# Shaping a minibinder around the methionines and arginines of FabZ

An arginine in a loop of FabZ is approached from two directions by our starting binder: one helix rests against it, while another offers it a negative charge. More arginines lie nearby, next to a patch of methionines, so this site combines charged and greasy chemistry in a small space.

The target, FabZ, is the 3-hydroxyacyl-[acyl-carrier-protein] dehydratase of bacterial fatty acid synthesis, and the binder is a 91-residue miniprotein. All structures and binding effects described here are computed, and it would take experiments to confirm them.

Target sequence: MIMDVNEILSILPHRYPFMLVDRITELDVEEQKIVGFKNLTFNEPFFQGHFPSEPIMPGVMQLEAMAQIAGILLNKVNDKEGQIAYFMSIDKAKFRRKVVPGDVLRMEIVVTRMRSRMAVVSGKSYVGDELASQADLMFGYGA

Starting binder: SKLQNLIIQLAKIYNIELEQFLEAMKAGHEELKKGSLSDAAIKKIIKDNGLNITVDEFRAAYNDFEFLMEEYGGGMSYDTFFKEDAPLILQ

Predicted starting complex, target first:
């Protein structure tokens, strides 16, 4: 394990109930790649409303979790202080599997384009060997 | 279009009003057509457009603008963008 939650909190501004990354297990600045995890418990706030009769992690929350992990990678690659990354676009989003309480979501992020205050990443999430979601995510950084 | 929306967001990232941003990018393009985009030229562009940014920040913004044009412009020339798309963005 490369980063625990305490280290992640020192980099990201996100807090409960909108903190969606538990740990980082791989961070390669040279290859611009990161791997992180979120353990899904029944206590996640979104399971109460999505859905009361069938708890399912919303696909958009999977994309947000990947964005938070991407924010850690971009912070380390750019050697900039914890800047807030804002979504500029989401492309080619696909959801292949429900994510439910008890699942462990593994998220793999690779930078595909990097510029001054913008970046594009390829994100994929898995439960075990099964692809749960994927998308191309474009971020901008504030001043 | 996607290009238009991304350029609007780019101006916000740099905290520059959209009309000022588009004029500054146009001026940067015109200078680069002359052969190079010097620090002196950038300082003049910043002053002429009332921008509150450094030379390095202008270069960063122009680099990001070029990226969006190249990746999402669909082969549109900069002259076509400033003539046809920029006015639509400002409506």
């Amino acid at each position: 394990m490369i980063m625990d939650v305490n280290e992640i909190l020192s980099i990201l501004p996100h807090r409960y109930p909108f903190m969606l990354v538990d740990r980082i297990t791989e961070l390669d600045v040279e290859e611009q790649k990161i791997v992180g995890f979120k353990n899904l418990t029944f206590n996640e706030p979104f399971f109460q409303g999505h859905f009361p009769s069938e708890p399912i992690m919303p696909g958009v929350m999977q994309l947000e979790a990947m964005a938070q992990i991407a924010g850690i990678l971009l912070n380390k690659v750019n050697d900039k202080e914890g800047q807030i990354a804002y979504f500029m676009s989401i492309d080619k989003a696909k959801f292949r599997r429900k994510v439910v309480p008890g699942d462990v979501l593994r998220m793999e992020i690779v930078v595909t384009r990097m510029r001054s205050r913008m970046a594009v990443v390829s994100g994929k999430s898995y439960v075990g060997d099964e692809l749960a979601s994927q998308a191309d995510l474009m971020f901008g950084y504030g001043a | 279009s996607k290009l238009q929306n991304l350029i609007i967001q780019l101006a916000k990232i740099y905290n520059i009003e959209l009309e000022q941003f588009l004029e500054a990018m146009k001026a940067g393009h015109e200078e680069l057509k002359k052969g190079s985009l010097s620090d002196a030229a950038i300082k003049k562009i910043i002053k002429d457009n009332g921008l509150n940014i450094t030379v390095d920040e202008f270069r960063a913004a122009y680099n990001d603008f070029e990226f969006l044009m190249e990746e999402y412009g669909g082969g549109m020339s900069y002259d076509t963008f400033f003539k046809e798309d920029a006015p639509l963005i400002l409506q």

Helices 1 and 4 of the binder form the interface. On helix 1, Leu6, Gln9, Leu10 and Ile13 cover parts of a patch made of the target's Met88, Met118 and Met138, while Lys2 pairs with the target's Asp91. On helix 4, Phe67, Leu68 and Tyr72 add hydrophobic contact, and Glu57 and Glu71 form salt bridges with the target's Arg117 and Arg113, respectively.

Each candidate is made from the working design, the best so far, and compared with it. Mutations always refer to the binder.

## Where the helices meet the arginine loop

The first candidate, I13V/E57Y/D64I, is predicted to impair binding. In the starting design, Ile13 lies against the target's Met88 and Arg117, Glu57 pairs with Arg117, and Asp64 hydrogen bonds to the backbone of Ser116 and Arg117.

The candidate has no reliable modelled pose, so its new contacts are unknown. It shortens a hydrophobic side chain and removes two acids beside a positively charged loop. Any of these changes could contribute, and the starting design stays in place.

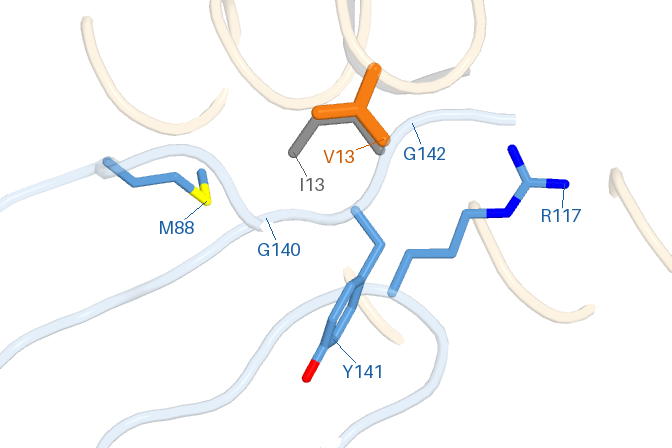
I13V near the target's Met88 and Arg117, with the variant laid onto the earlier pose, the old side chain in gray, the new one in orange and target residues in blue. Each close-up shows one of several predicted models, with close polar atoms joined by dashes; a bond that most other predictions lack is treated as absent in the text.

Next comes I13W/A60D/F67Y, which is predicted to improve binding. On helix 1, Trp13 keeps the contact with Met88 and extends to the target's Tyr86, Gly140, Tyr141 and Ala143, while its backbone hydrogen bonds to Arg117. A broad indole ring plausibly suits this surface because the glycine leaves room for it to lie close.

On helix 4, Ala60 only grazed the target's Ser116. Asp60 hydrogen bonds to both the side chain and backbone of that serine and rests against Arg115. Tyr67 keeps the phenylalanine's contacts with Arg113, Met118 and Val120, though not with Arg115.

Neighbors adjust too. The binder's Asn63 and Asp64 let go of Ser116, Asn63 bonds to Arg113 and Arg115, and Lys2 gains a hydrogen bond to the target's Ser89. The credit belongs to the three mutations as a group, and all enter the working design.

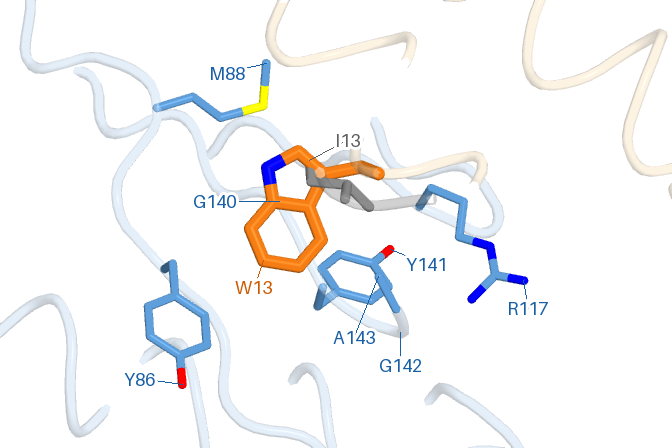
I13W among the target's Tyr86, Met88, Arg117, Gly140, Tyr141 and Ala143.

## The end of helix 1 and the face of helix 4

With L10A/K12D/N15H, the prediction is for severely impaired binding. Leu10 normally touches the target's Met118, whereas Lys12 and Asn15 only skim Ala143 and, in the case of Asn15, Arg117.

No dependable pose emerges. Trimming leucine to alanine could leave a gap over the methionine, but the charge reversal at 12 and the new histidine in the following loop may matter as well. None of the three is kept.

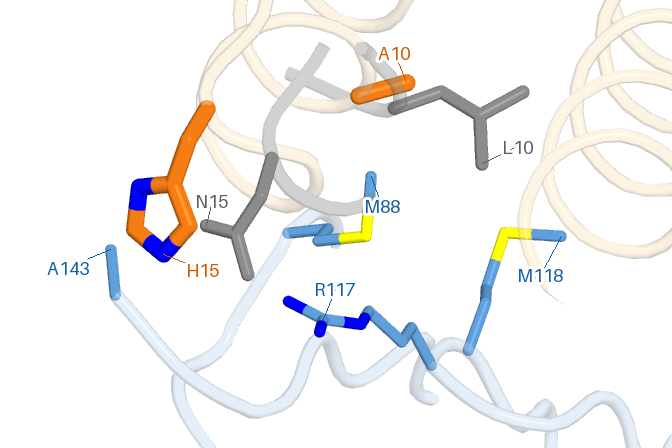
N15H and L10A, shown with the target's Met88, Arg117, Met118 and Ala143.

Y67L, on its own, is predicted to impair binding sharply. Tyr67 spans the target's Arg113, Met118 and Val120, and with leucine the model cannot settle on a complex.

Both phenylalanine and tyrosine support a pose here, which suggests that the ring matters more than hydrophobicity alone. A flat aromatic face can lie along an arginine while covering nonpolar neighbors, and a shorter, branched leucine may not manage both. Tyr67 stays.

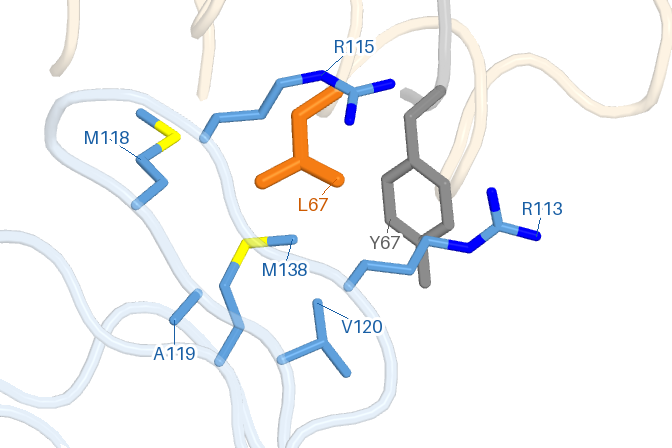
Y67L beside the target's Arg113, Met118 and Val120.

The computed effect of D60P is a large impairment of binding. It removes the carboxylate that hydrogen bonds to the target's Ser116, and no trustworthy pose remains. Proline also lacks the backbone NH needed for regular helical hydrogen bonding, so it may distort helix 4. The working design keeps its aspartate.

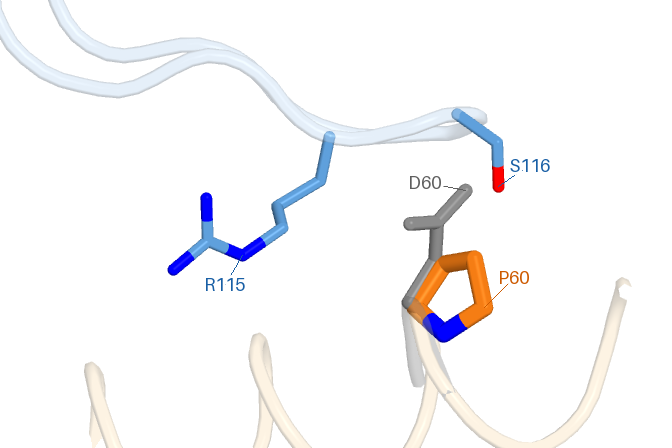
D60P next to the target's Arg115 and Ser116.

N15V is also predicted to impair binding heavily. Asn15 sits in the loop after helix 1 and has only glancing contact with the target's Arg117 and Ala143, yet the valine version cannot be placed with confidence.

Those contacts do not explain so large an effect. Asparagine can adopt backbone turns that are difficult for a branched valine, so the cause may lie in the binder's own shape. Asn15 is retained.

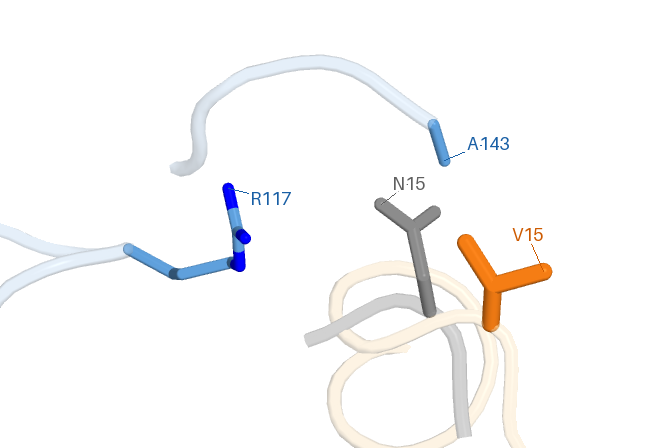
N15V with the target's Arg117 and Ala143.

For D60L, the model predicts that binding is greatly impaired. Leucine is comfortable in a helix and close to aspartate in shape, but its side chain cannot hydrogen bond to the target's Ser116. No convincing pose is found, and the mutation is dropped.

Since both leucine and proline fare poorly, the lost polar contact is a likelier common cause than helix distortion. The starting design did dock with alanine here, but it reached Ser116 through Asn63 and Asp64 instead.

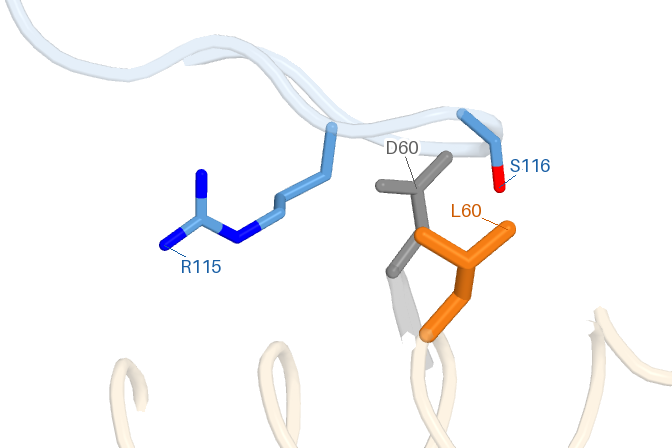
D60L alongside the target's Arg115 and Ser116.

## The strands and the charged rim

The combination L6F/D60A/Y72M is predicted to impair binding substantially. In the working design, Leu6 sits on the target's Met88 and Met138, Asp60 holds Ser116, and Tyr72 covers Met138 while hydrogen bonding to Asp91.

The new pose is too uncertain to read. Alanine and methionine cannot reproduce those hydrogen bonds, and phenylalanine may crowd the methionine patch. The result fits the other substitutions at position 60, although it cannot be assigned to that position alone. The candidate is set aside.

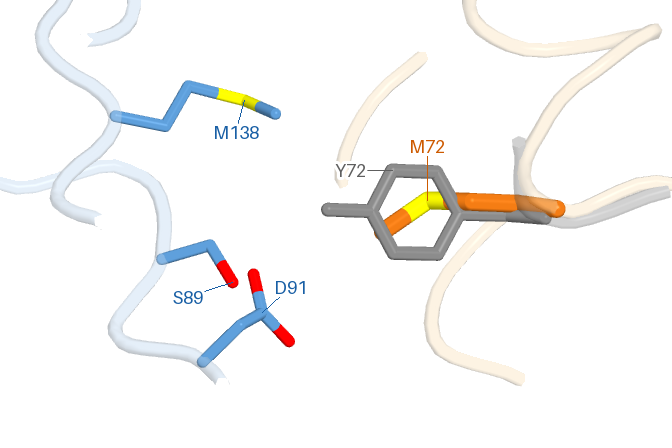
Y72M near the target's Ser89, Asp91 and Met138, with the variant laid onto the earlier pose.

N63D is predicted to improve binding. Asn63, on helix 4, hydrogen bonds to the target's Arg113 and Arg115. Asp63 forms a salt bridge with Arg115 and has a backbone hydrogen bond to Arg113.

This is an unusually clean comparison, because the side chain keeps nearly the same size and shape while gaining a negative charge. The gain probably comes from placing that charge where an arginine is already within reach. Asp63 joins the working design.

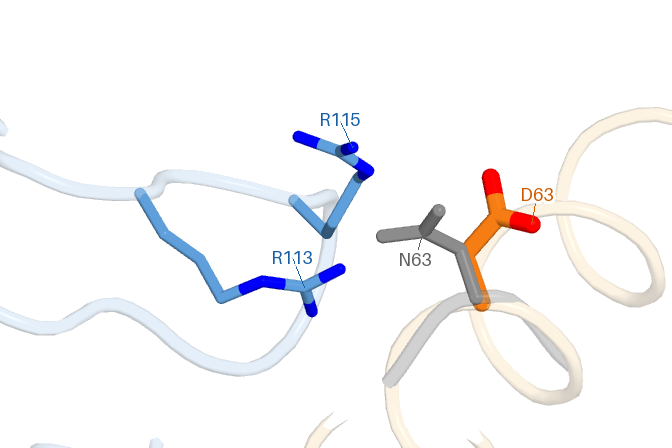
N63D with the target's Arg113 and Arg115.

Binding is predicted to be strongly impaired by K2I/L6N/D64F. Lys2 links to the target's Ser89 and Asp91, and Leu6 covers Met88 and Met138. Asp64, in the current working design, pairs with Arg113 and lies against Arg115 and Met118.

The candidate replaces two salt-bridging residues with hydrophobic ones and puts a polar amide on the methionines. Each is a plausible mismatch, but with no firm pose and no single mutations to compare, their effects cannot be separated. All three are discarded.

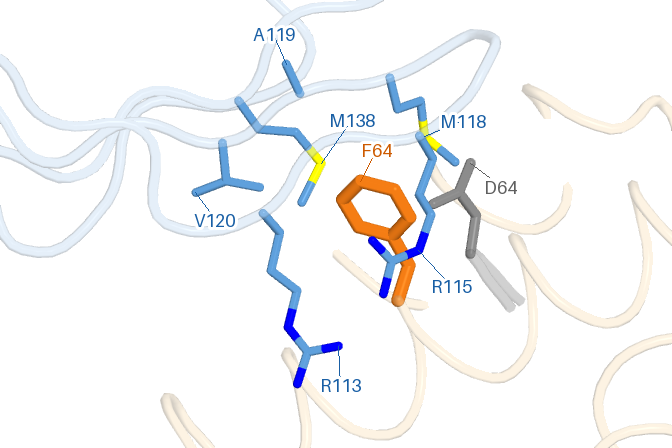
D64F among the target's Arg113, Arg115 and Met118.

## The two sides of Arg117

K2H/W13D/D60Y is predicted to impair binding by a wide margin. Histidine is shorter than Lys2 and usually uncharged, making it a poor substitute opposite the target's Asp91. Aspartate at 13 gives up the tryptophan's broad contact from Tyr86 to Ala143, and tyrosine at 60 puts a bulky ring where a compact acid met Ser116.

The model offers no credible complex, so these explanations remain inferences about the group. The working design is unchanged.

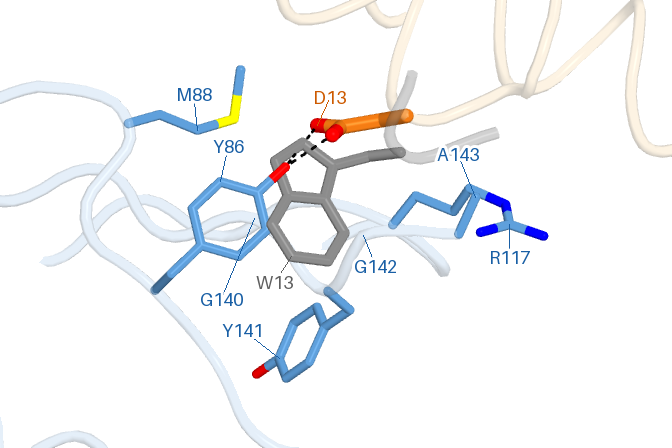
W13D with the target's Tyr86, Met88, Arg117, Gly140 and Tyr141.

The prediction for E57L is improved binding. Glu57, on helix 4, forms a salt bridge with the target's Arg117, and Leu57 replaces it with nonpolar contact against the same residue.

Arginine has a hydrocarbon stem as well as a charged tip, and an exposed salt bridge can contribute little when water competes for both partners. A compact leucine may gain more by shielding that stem. Tyrosine appeared here earlier only alongside other mutations, so it says little about larger residues. Leu57 is carried forward.

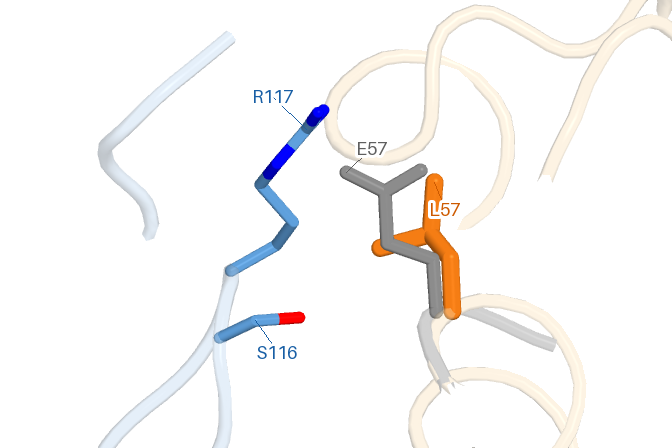
E57L beside the target's Ser116 and Arg117.

Q9A/L57E/Y67M brings a steep predicted impairment of binding. Gln9 lies on the target's Met88 and hydrogen bonds to its backbone, which alanine's side chain cannot do. Position 57 returns to the less favored glutamate, and position 67 loses its ring over Arg113, Met118 and Val120.

The pose is unresolved. The outcome agrees with the single mutations at 57 and 67, leaving the separate importance of Gln9 open. The candidate is not adopted.

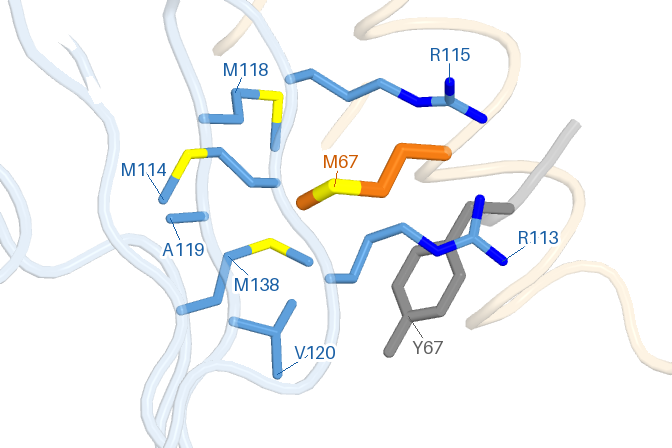
Y67M near the target's Arg113, Met118 and Val120.

## Helices 2 and 5

H29Y leaves predicted binding essentially unchanged. Position 29 is on helix 2, where neither histidine nor tyrosine makes lasting contact with FabZ. The larger ring appears to be tolerated, but the working design keeps His29.

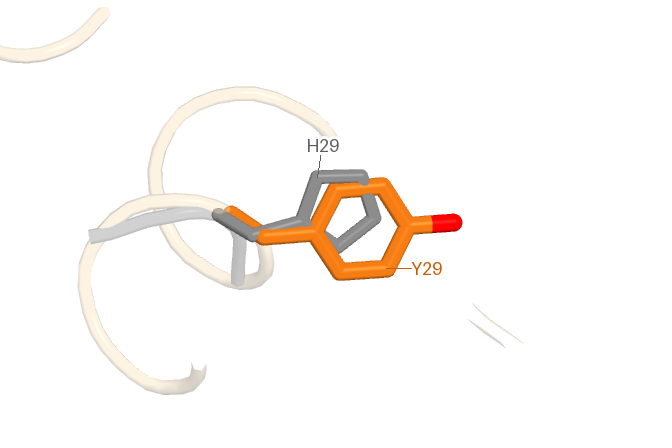
H29Y, with no target residue close enough to be drawn.

A24V/H29Y/D85E is predicted to make little difference to binding. It adds bulk at two positions on helix 2 and lengthens an acid on helix 5. None of these residues consistently touches the target before or after mutation, and none of the changes is kept.

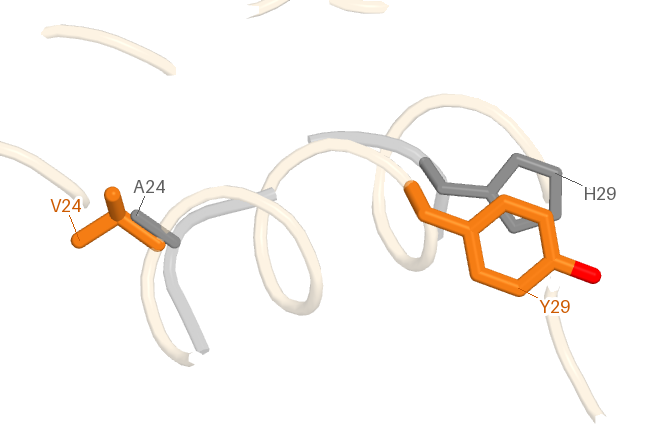
A24V and H29Y, with no target residue near enough to show.

With A24V alone, predicted binding again stays about level. Neither alanine nor valine engages FabZ steadily, and the matching results suggest that the triple mutation was not hiding large opposing effects. Ala24 remains.

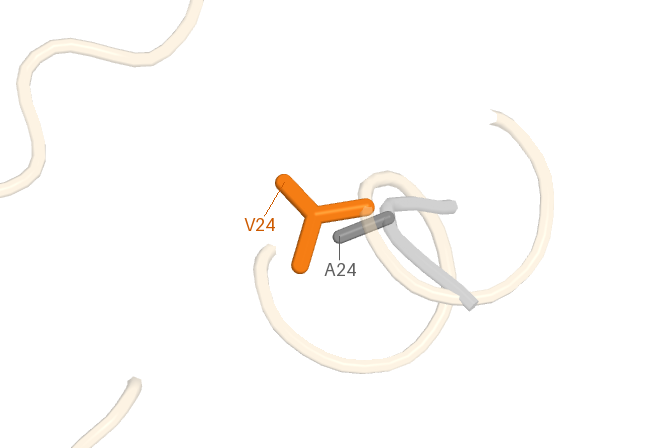
A24V, with no target residue within drawing range.

## What this surface of FabZ wants

The best design overall carries I13W/E57L/A60D/N63D/F67Y. Its modelled interface is confident, and its predicted binding is much better than that of the starting design.

Final binder: SKLQNLIIQLAKWYNIELEQFLEAMKAGHEELKKGSLSDAAIKKIIKDNGLNITVDLFRDAYDDFEYLMEEYGGGMSYDTFFKEDAPLILQ

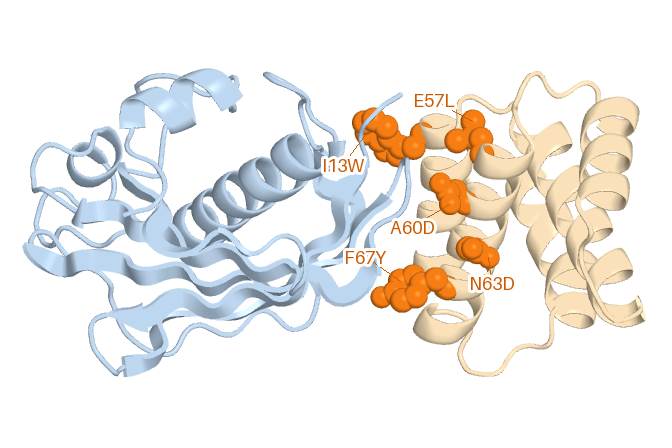
The final complex, with the target in pale blue, the binder in pale orange and side chains that differ from the start as orange spheres.

The predictions favor nonpolar cover over the target's Met88, Met118 and Met138, supplied by the binder's Leu6, Leu10 and Leu68, with a broad tryptophan at 13 reaching toward Tyr86 and Tyr141. Position 67 favors an aromatic ring across Arg113, Met118 and Val120. Along the strand, Lys2 and Tyr72 meet the target's Asp91 and Gln9 bonds to the backbone of Met88. Of these binder positions, only 67 is tested alone.

Around the loop, the predictions favor short acids: Asp60 for the target's Ser116, Asp63 for Arg115 and, with less direct evidence, Asp64 for Arg113. Arg117 prefers leucine to glutamate at position 57, so each arginine needs to be considered in its own setting.

The modelled results argue against leucine or proline at 60, leucine at 67 and valine in place of Asn15, even though that asparagine hardly meets the target. The mutations tried on helices 2 and 5 offer no predicted gain.